Student: The target is an archaeal aminoacyl-tRNA deacylase: MEKTNPMRHLDRLKIPYEAIYYDGQGLNGMEIAEANGQDPNRVFKSLMTMGKEKCYYCFLVPVSGELDLKKAAASVGEKSVSMLKSDQLLPLMGYVHGGCSPLCTKRPVTVVIDESAKKEDYMYFSAGKVGCQLKVKVEDLPKMMEFRFADIRRPESVQ

The starting design is a 76-residue minibinder: EKFEDFTEEEQEIVADQRQQVRGSLPYYEADGYSLKNEGDYKKIFGLYMMYLEANYPDASEESLNRIKTFVMDEVR

The two are predicted to dock like this:
């Protein structure tokens, strides 16, 4: 199958990755992790947001958790950030919902990854299309993009 | 139009588009879009066409319109 732009990016940088394909129909991130036999704490969703002055931020949190918008704003020095609306995502970032990647966005983003990733040796995040993920070594993240780690996850819920 | 009326190359694009629409459409619906509303339908149609143009720049606009219409008819 044809490679995505994030895959081509990693290929150019000679960063090893595994492409994982799955049926993306109707499943949330937790359900996808379960269907693929993945640890949900290693599967990260990419949440596209905007602060003031149309600055864009991509926050990665485990599918087992939720983004804390106040912590997210603090991590990048904003008073607040808000989720891009569904109709803004594709024109601004170049991705459909469920297929957002921190790599190769249409407009520049600042990337923040939830610090829980630090304790993992590998992680998964979208390859830029619904139904496709990249499995990469966490140690390779600085080779593929500028980012920082921060605590941006809501406190866990027992729901 | 039937799936079999598309070329093999077009059928691969149809398969990709099905996946993207089925995976992303619930998010539009959660934001209050409805495919039964003509304005919402036209807007969502345009967004998925933007996806196709960006990901399949070598395909003709006519081919992409046929594919998009086919997939949107399936979900509408």
């Amino acid at each position: 199958m044809e490679k995505t732009n994030p895959m081509r990016h990693l290929d150019r940088l000679k960063i090893p990755y595994e492409a994982i394909y799955y049926d993306g129909q109707g499943l949330n991130g937790m359900e996808i992790a379960e269907a693929n036999g993945q640890d949900p704490n290693r599967v990260f969703k990419s949440l596209m947001t905007m602060g003031k002055e149309k600055c864009y931020y991509c926050f990665l949190v485990p599918v087992s958790g939720e983004l804390d918008l106040k912590k997210a704003a603090a991590s990048v020095g904003e008073k607040s950030v808000s989720m891009l609306k569904s109709d803004q995502l594709l024109p601004l970032m170049g991705y459909v919902h469920g297929g957002c990647s921190p790599l190769c966005t249409k407009r520049p983003v600042t990337v923040v990854i939830d610090e829980s990733a630090k304790k993992e040796d590998y992680m998964y995040f979208s390859a830029g299309k619904v139904g496709c993920q990249l499995k990469v070594k966490v140690e390779d993240l600085p080779k593929m993009m500028e980012f920082r780690f921060a605590d941006i996850r809501r406190p866990e819920s027992v729901q | 139009e039937k799936f079999e009326d598309f070329t093999e190359e077009e059928q691969e694009i149809v398969a990709d588009q099905r996946q993207q629409v089925r995976g992303s459409l619930p998010y539009y619906e959660a934001d209050g879009y409805s495919l039964k509303n003509e304005g919402d339908y036209k807007k969502i149609f345009g967004l998925y066409m933007m996806y196709l143009e960006a990901n399949y720049p070598d395909a003709s606009e006519e081919s992409l319109n046929r594919i998009k219409t086919f997939v949107m008819d399936e979900v509408r």

How does it sit?

Tutor: All structures and binding changes here are computational predictions, not observations. The binder's first helix runs from target Lys129 and Val130 past Val96 and His97 to Ser86. Its second helix lies against target Asp87, Leu90, Pro91 and Val96. Binder Asp16 and Lys43 form salt bridges with target Lys129 and Asp87, respectively. Each trial changes the binder and is compared with the reference, the best design so far.

Student: What does Met50→Ile do, in the second helix?

Tutor: Predicted binding is essentially unchanged, so Met50 stays. Methionine rests against target Leu90 and Pro91, while the shorter isoleucine only grazes them, at no evident cost.

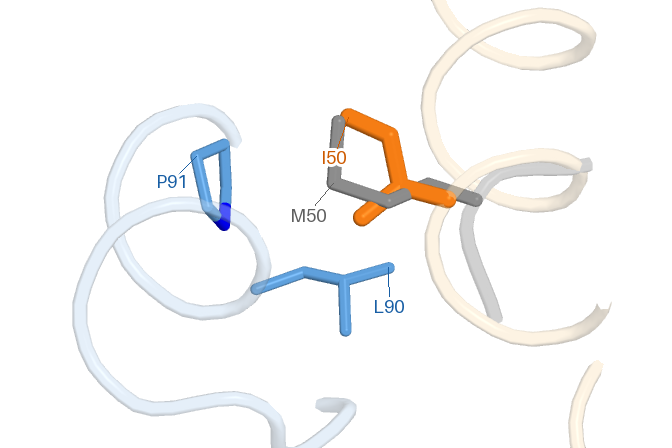
Met50→Ile beside target Leu90 and Pro91, with the old side chain gray, the new one orange and target residues blue. Only one of the repeated predictions is pictured each time, with dashes for its possible hydrogen bonds; the text goes by what most predictions agree on, which may be fewer bonds.

Student: And Tyr27→Ala in the first helix, with Lys36→Ala in a loop?

Tutor: Predicted binding is improved, and this becomes the reference. Ala27 still touches target His97, and its backbone now hydrogen-bonds to Ser86. Binder Tyr28 gains contact with target Asp87, and Tyr56 a hydrogen bond to Lys129. Position 36 has no lasting contact either way. Removing the ring may let the helix settle, though the changes are not separated.

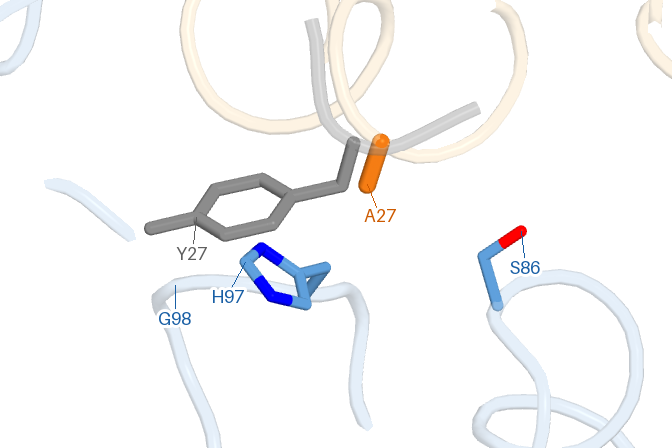
Tyr27→Ala with target Ser86, His97 and Gly98.

Student: What about Lys42→Glu?

Tutor: The modelled interaction stays about level, and the reference stands. Neither side chain at this second-helix position engages the target, probably why reversing the charge matters little.

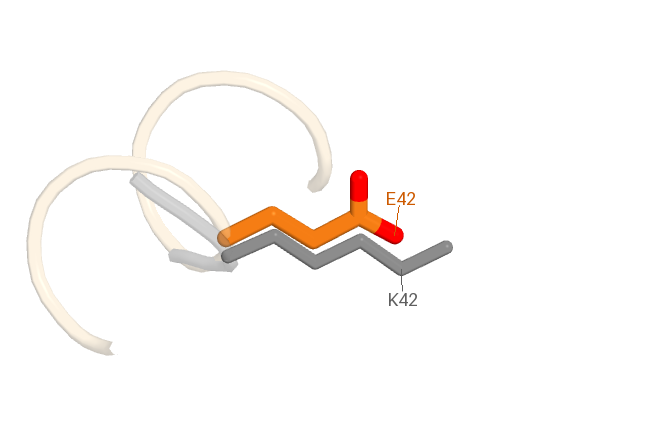
Lys42→Glu, with no target residue close enough to draw.

Student: Ala27→Tyr together with Tyr28→Phe?

Tutor: The pair underperforms in silico and is dropped. Tyr27 touches target His97 but lacks the backbone bond to Ser86, while Phe28 keeps tyrosine's contacts with Ser86 and Asp87. That casts suspicion on the bulk at 27.

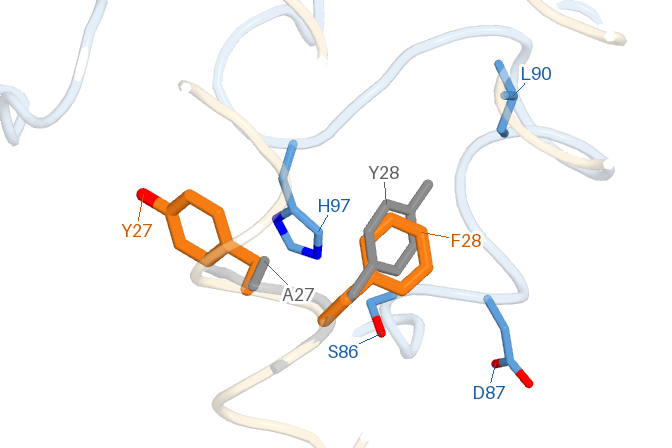
Ala27→Tyr and Tyr28→Phe with target Ser86, Asp87, Leu90 and His97.

Student: How about Ser24→Lys with Tyr28→Thr?

Tutor: Predicted binding is sharply reduced, and the binder cannot be placed reliably. In the reference, Ser24 nestles against target Val96 and His97, and Tyr28 covers Ser86 and Asp87. Lysine may crowd the first site, or threonine leave the second uncovered. Neither is kept.

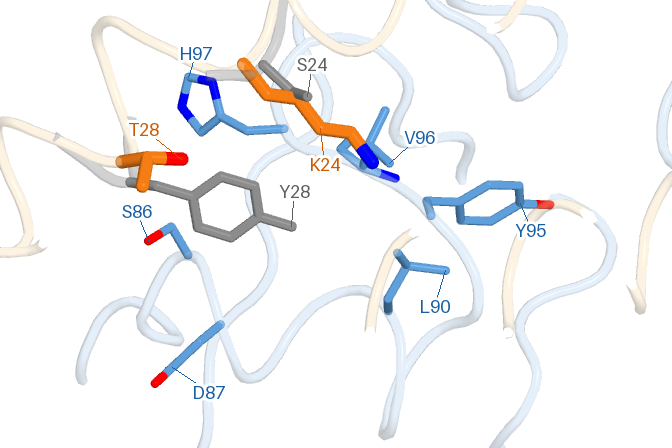
Ser24→Lys and Tyr28→Thr laid onto the earlier pose, with target Ser86, Asp87, Leu90, Val96 and His97.

Student: Gln19→Arg in the first helix, plus Tyr33→Asp in the following loop?

Tutor: The modelled interaction gets weaker, so both are discarded. Gln19 hydrogen-bonds to the backbone of target Gly24 and touches Val130, whereas arginine lies against Met1. Tyr33 hydrogen-bonds to target Asp87, whereas aspartate puts one negative charge beside another. Either could hurt.

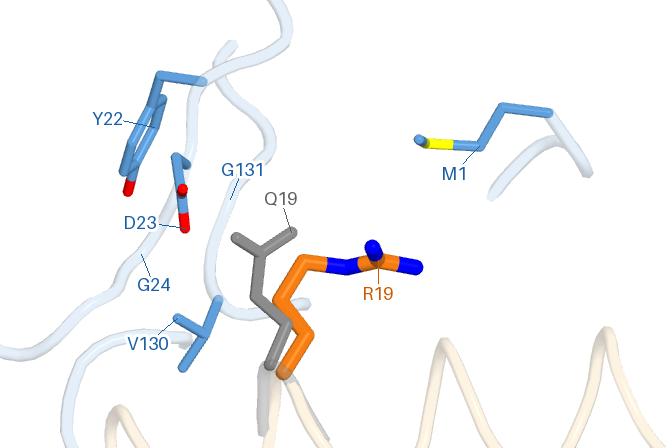
Gln19→Arg with target Met1, Gly24, Val130 and their neighbors.

Student: What happens with Asp31→Gln and Tyr51→Phe?

Tutor: They underperform badly in silico, yielding no trustworthy pose, and are rejected. In the reference, Asp31 in the first helix hydrogen-bonds to both backbone and side chain of target Ser86, and Tyr51 in the second leans on Leu90. The longer glutamine may spoil those bonds, but the loss of tyrosine's hydroxyl could also matter.

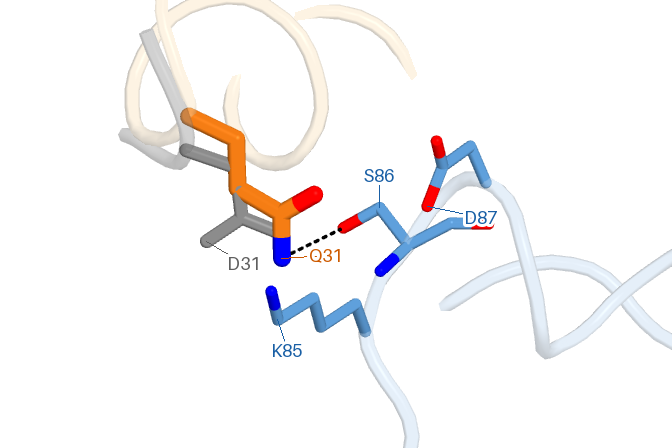
Asp31→Gln with target Lys85, Ser86 and Asp87.

Student: And Ala27→Glu with Tyr51→Met?

Tutor: The modelled interaction gets much weaker, and the reference holds. Glu27 touches target His97 without the backbone bond to Ser86. Met51 keeps Leu90 and adds Val96. Elsewhere, binder Gln19 and Tyr56 gain contacts, but Ser24 loses target His97 and Tyr28 loses Asp87, suggesting the first helix sits less well.

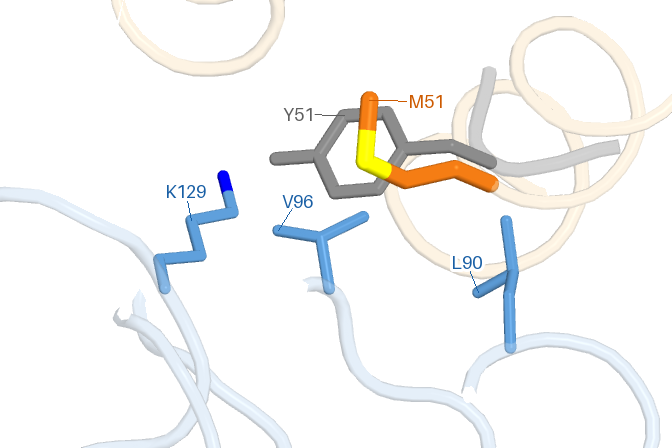
Tyr51→Met with target Leu90, Val96 and Lys129.

Student: What does Lys68→Leu do, in the third helix?

Tutor: It outperforms the reference in silico and replaces it. The contacts don't explain this: neither side chain engages the target, and binder Met50 even loses target Leu90, while Tyr56 loses its bond to Lys129. An effect on the binder's own fold is possible.

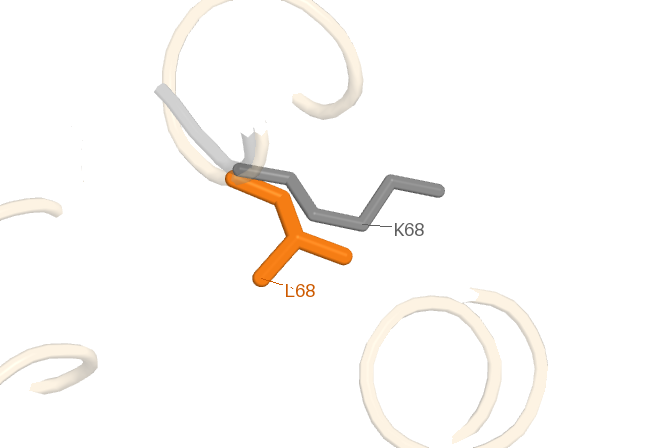
Lys68→Leu, with no target residue near enough to show.

Student: Glu29→Leu with Ala30→Lys?

Tutor: Predicted binding is about the same, so neither is adopted. These first-helix positions make no sustained target contact before or after, which may explain their tolerance.

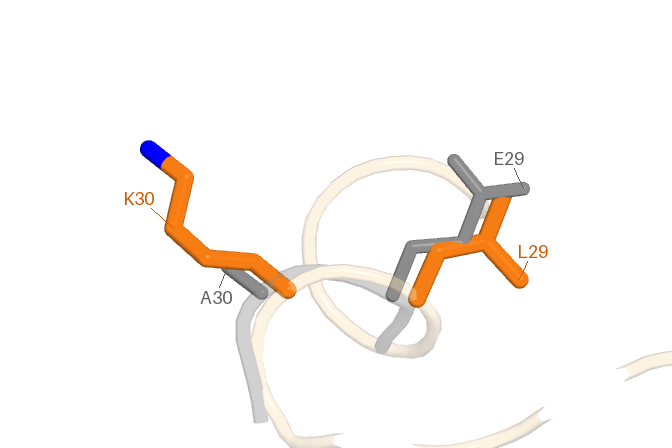
Glu29→Leu and Ala30→Lys, with no target residue within drawing range.

Student: How do Ala27→Ser and Tyr51→Gln fare?

Tutor: Predicted binding is reduced, and both are set aside. Ser27 still meets target His97 and Gln51 still meets Leu90. Binder Met50 regains Leu90, but Ser24 loses His97. Polar glutamine may cover leucine less well than a ring does, though serine could share the blame.

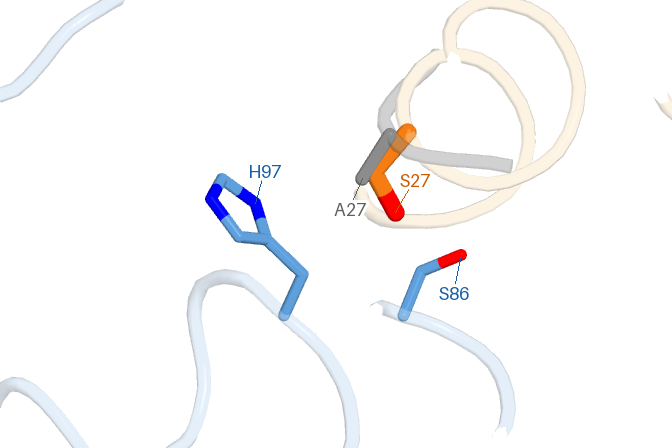
Ala27→Ser with target Ser86 and His97.

Student: What about Gly23→Leu with Asp31→Tyr?

Tutor: The modelled interaction gets far weaker, with no dependable placement, so the reference remains. Gly23, in the first helix, just brushes target Gly24, His97 and Val130, and leucine may not fit there. Tyrosine is also unlikely to reproduce Asp31's bonds to target Ser86.

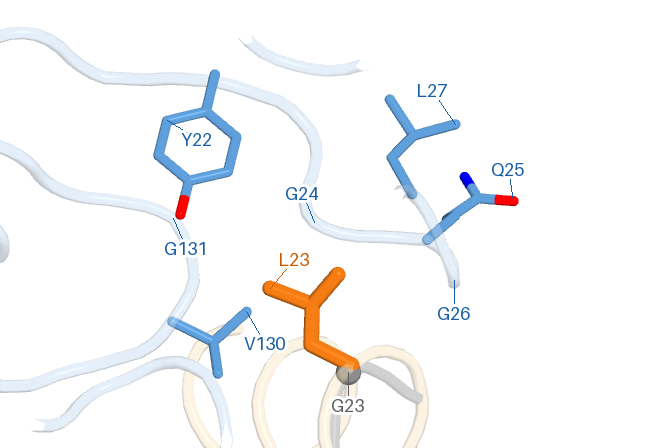
Gly23→Leu laid onto the earlier pose, with target Tyr22, Gly24, Gln25, Val130 and nearby residues.

Student: And Tyr28→Phe alone?

Tutor: It performs about equally in silico, and Tyr28 stays. Both rings lie against target Ser86 and Asp87, so the hydroxyl seems dispensable. This points to Tyr27 as the problem in the earlier pairing, although the reference has since changed.

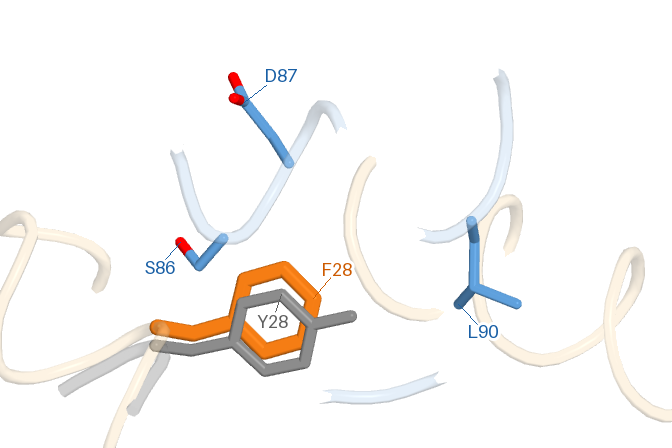
Tyr28→Phe with target Ser86, Asp87 and Leu90.

Student: Val14→Ile in the first helix, with Ala54→Leu in the second?

Tutor: The modelled interaction gets stronger, and both enter the reference. Leu54 reaches target Gly94, which alanine did not, while position 14 stays off the interface. Binder Leu47 and Met50 gain contact with target Leu90, and Asp16 presses against Lys129. Leucine plausibly extends the nonpolar patch, but its contribution is not isolated.

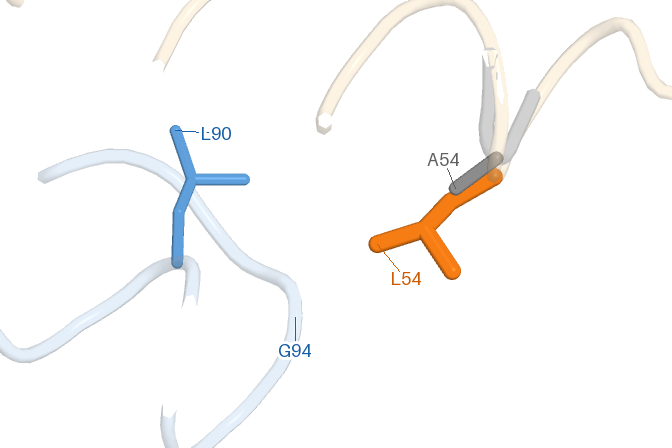
Ala54→Leu with target Leu90 and Gly94.

Student: What comes of Ala27→Asn with Leu47→Ile?

Tutor: Predicted binding is greatly reduced, and neither is retained. Asn27 adds a hydrogen bond to target His97, yet binder Ser24 loses that residue. In the second helix, Ile47 keeps target Asp87 and Leu90 but loses Pro91, and Leu54 leaves Gly94. The new bond apparently cannot make up for a poorer fit.

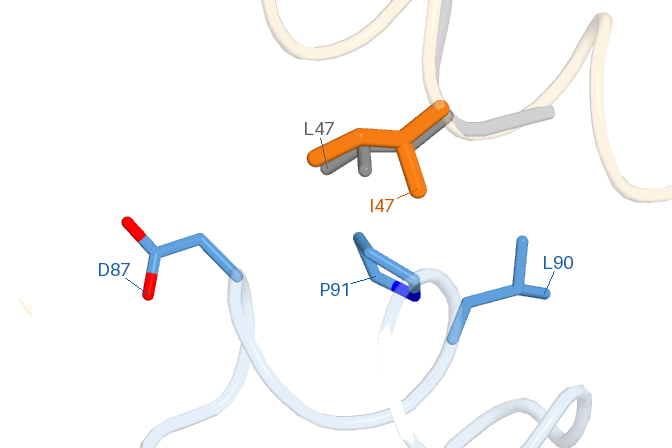
Leu47→Ile with target Asp87, Leu90 and Pro91.

Student: And Tyr51→His with Asn55→Gln?

Tutor: This pair underperforms in silico and is not kept. His51 holds target Leu90 but trades Lys129 for Val96. Asn55, also in the second helix, rests on Lys129, which glutamine only skims. Binder Tyr56 exchanges its Lys129 bond, present again in this reference, for contact with target Glu2, and Tyr28 loses Asp87. A looser hold around Lys129 may be the cause.

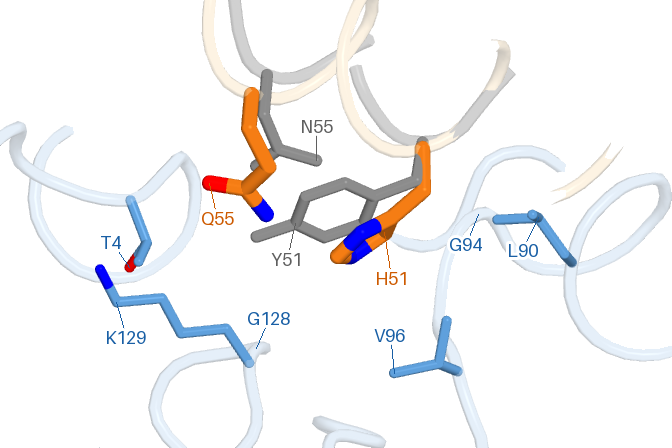
Tyr51→His and Asn55→Gln with target Thr4, Leu90, Gly94, Val96, Gly128 and Lys129.

Student: Gly23→Phe with Leu47→Ile?

Tutor: Predicted binding is reduced by a wide margin, so the reference stands. Where glycine scarcely touched, Phe23 contacts target Gly24, His97, Gly98 and Val130. Binder Gln20 and Tyr51 gain target Val96, but Ser24 loses both Val96 and His97, and Ile47 again misses Pro91. The ring may prop the helix away, though isoleucine could also be responsible.

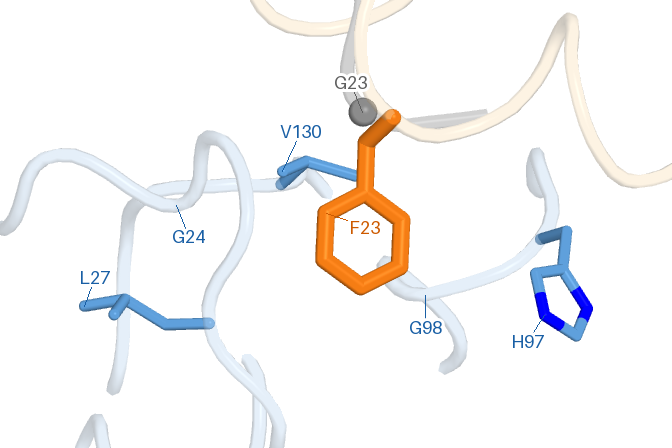
Gly23→Phe with target Gly24, Leu27, His97, Gly98 and Val130.

Student: Which design is best overall?

Tutor: The one carrying Val14→Ile, Tyr27→Ala, Lys36→Ala, Ala54→Leu and Lys68→Leu. It far outperforms the start in silico, with a confidently modelled interface: EKFEDFTEEEQEIIADQRQQVRGSLPAYEADGYSLANEGDYKKIFGLYMMYLELNYPDASEESLNRILTFVMDEVR

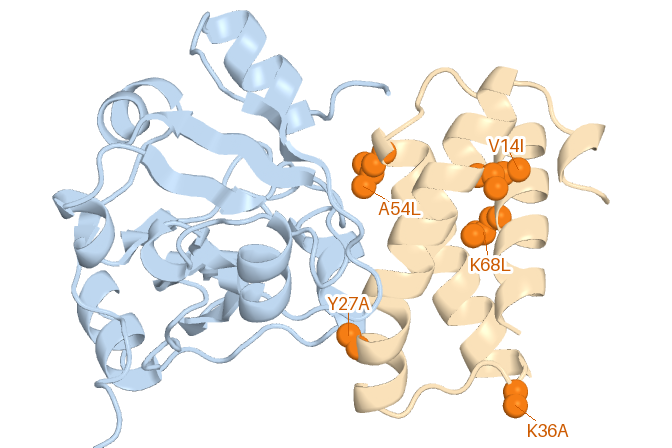
The final complex, with the target pale blue, the binder pale orange and side chains that differ from the start as orange spheres.

Student: So what does this target want from a binder?

Tutor: The predictions favor small residues where the first helix passes target Val96 and His97: Gly23, Ser24 and Ala27. They favor nonpolar or aromatic side chains along target Leu90, Pro91 and Gly94: Leu47, Met50, Tyr51 and Leu54, with isoleucine tolerated at 50. Binder position 28 accepts either tyrosine or phenylalanine.

Polar partners complete the modelled interface. Binder Asp31 bonds to target Ser86, Tyr33 and Lys43 to Asp87, and Gln19 and Gln20 to the backbone at Gly24 and Val130. Binder Asp16, Asn55 and Tyr56 surround target Lys129.

The predictions argue against bulk at 23, 24 or 27, a negative charge beside target Asp87, and replacing binder Asp31, Leu47 or Tyr51. Those warnings come from paired changes, so the blame on any one position remains an inference.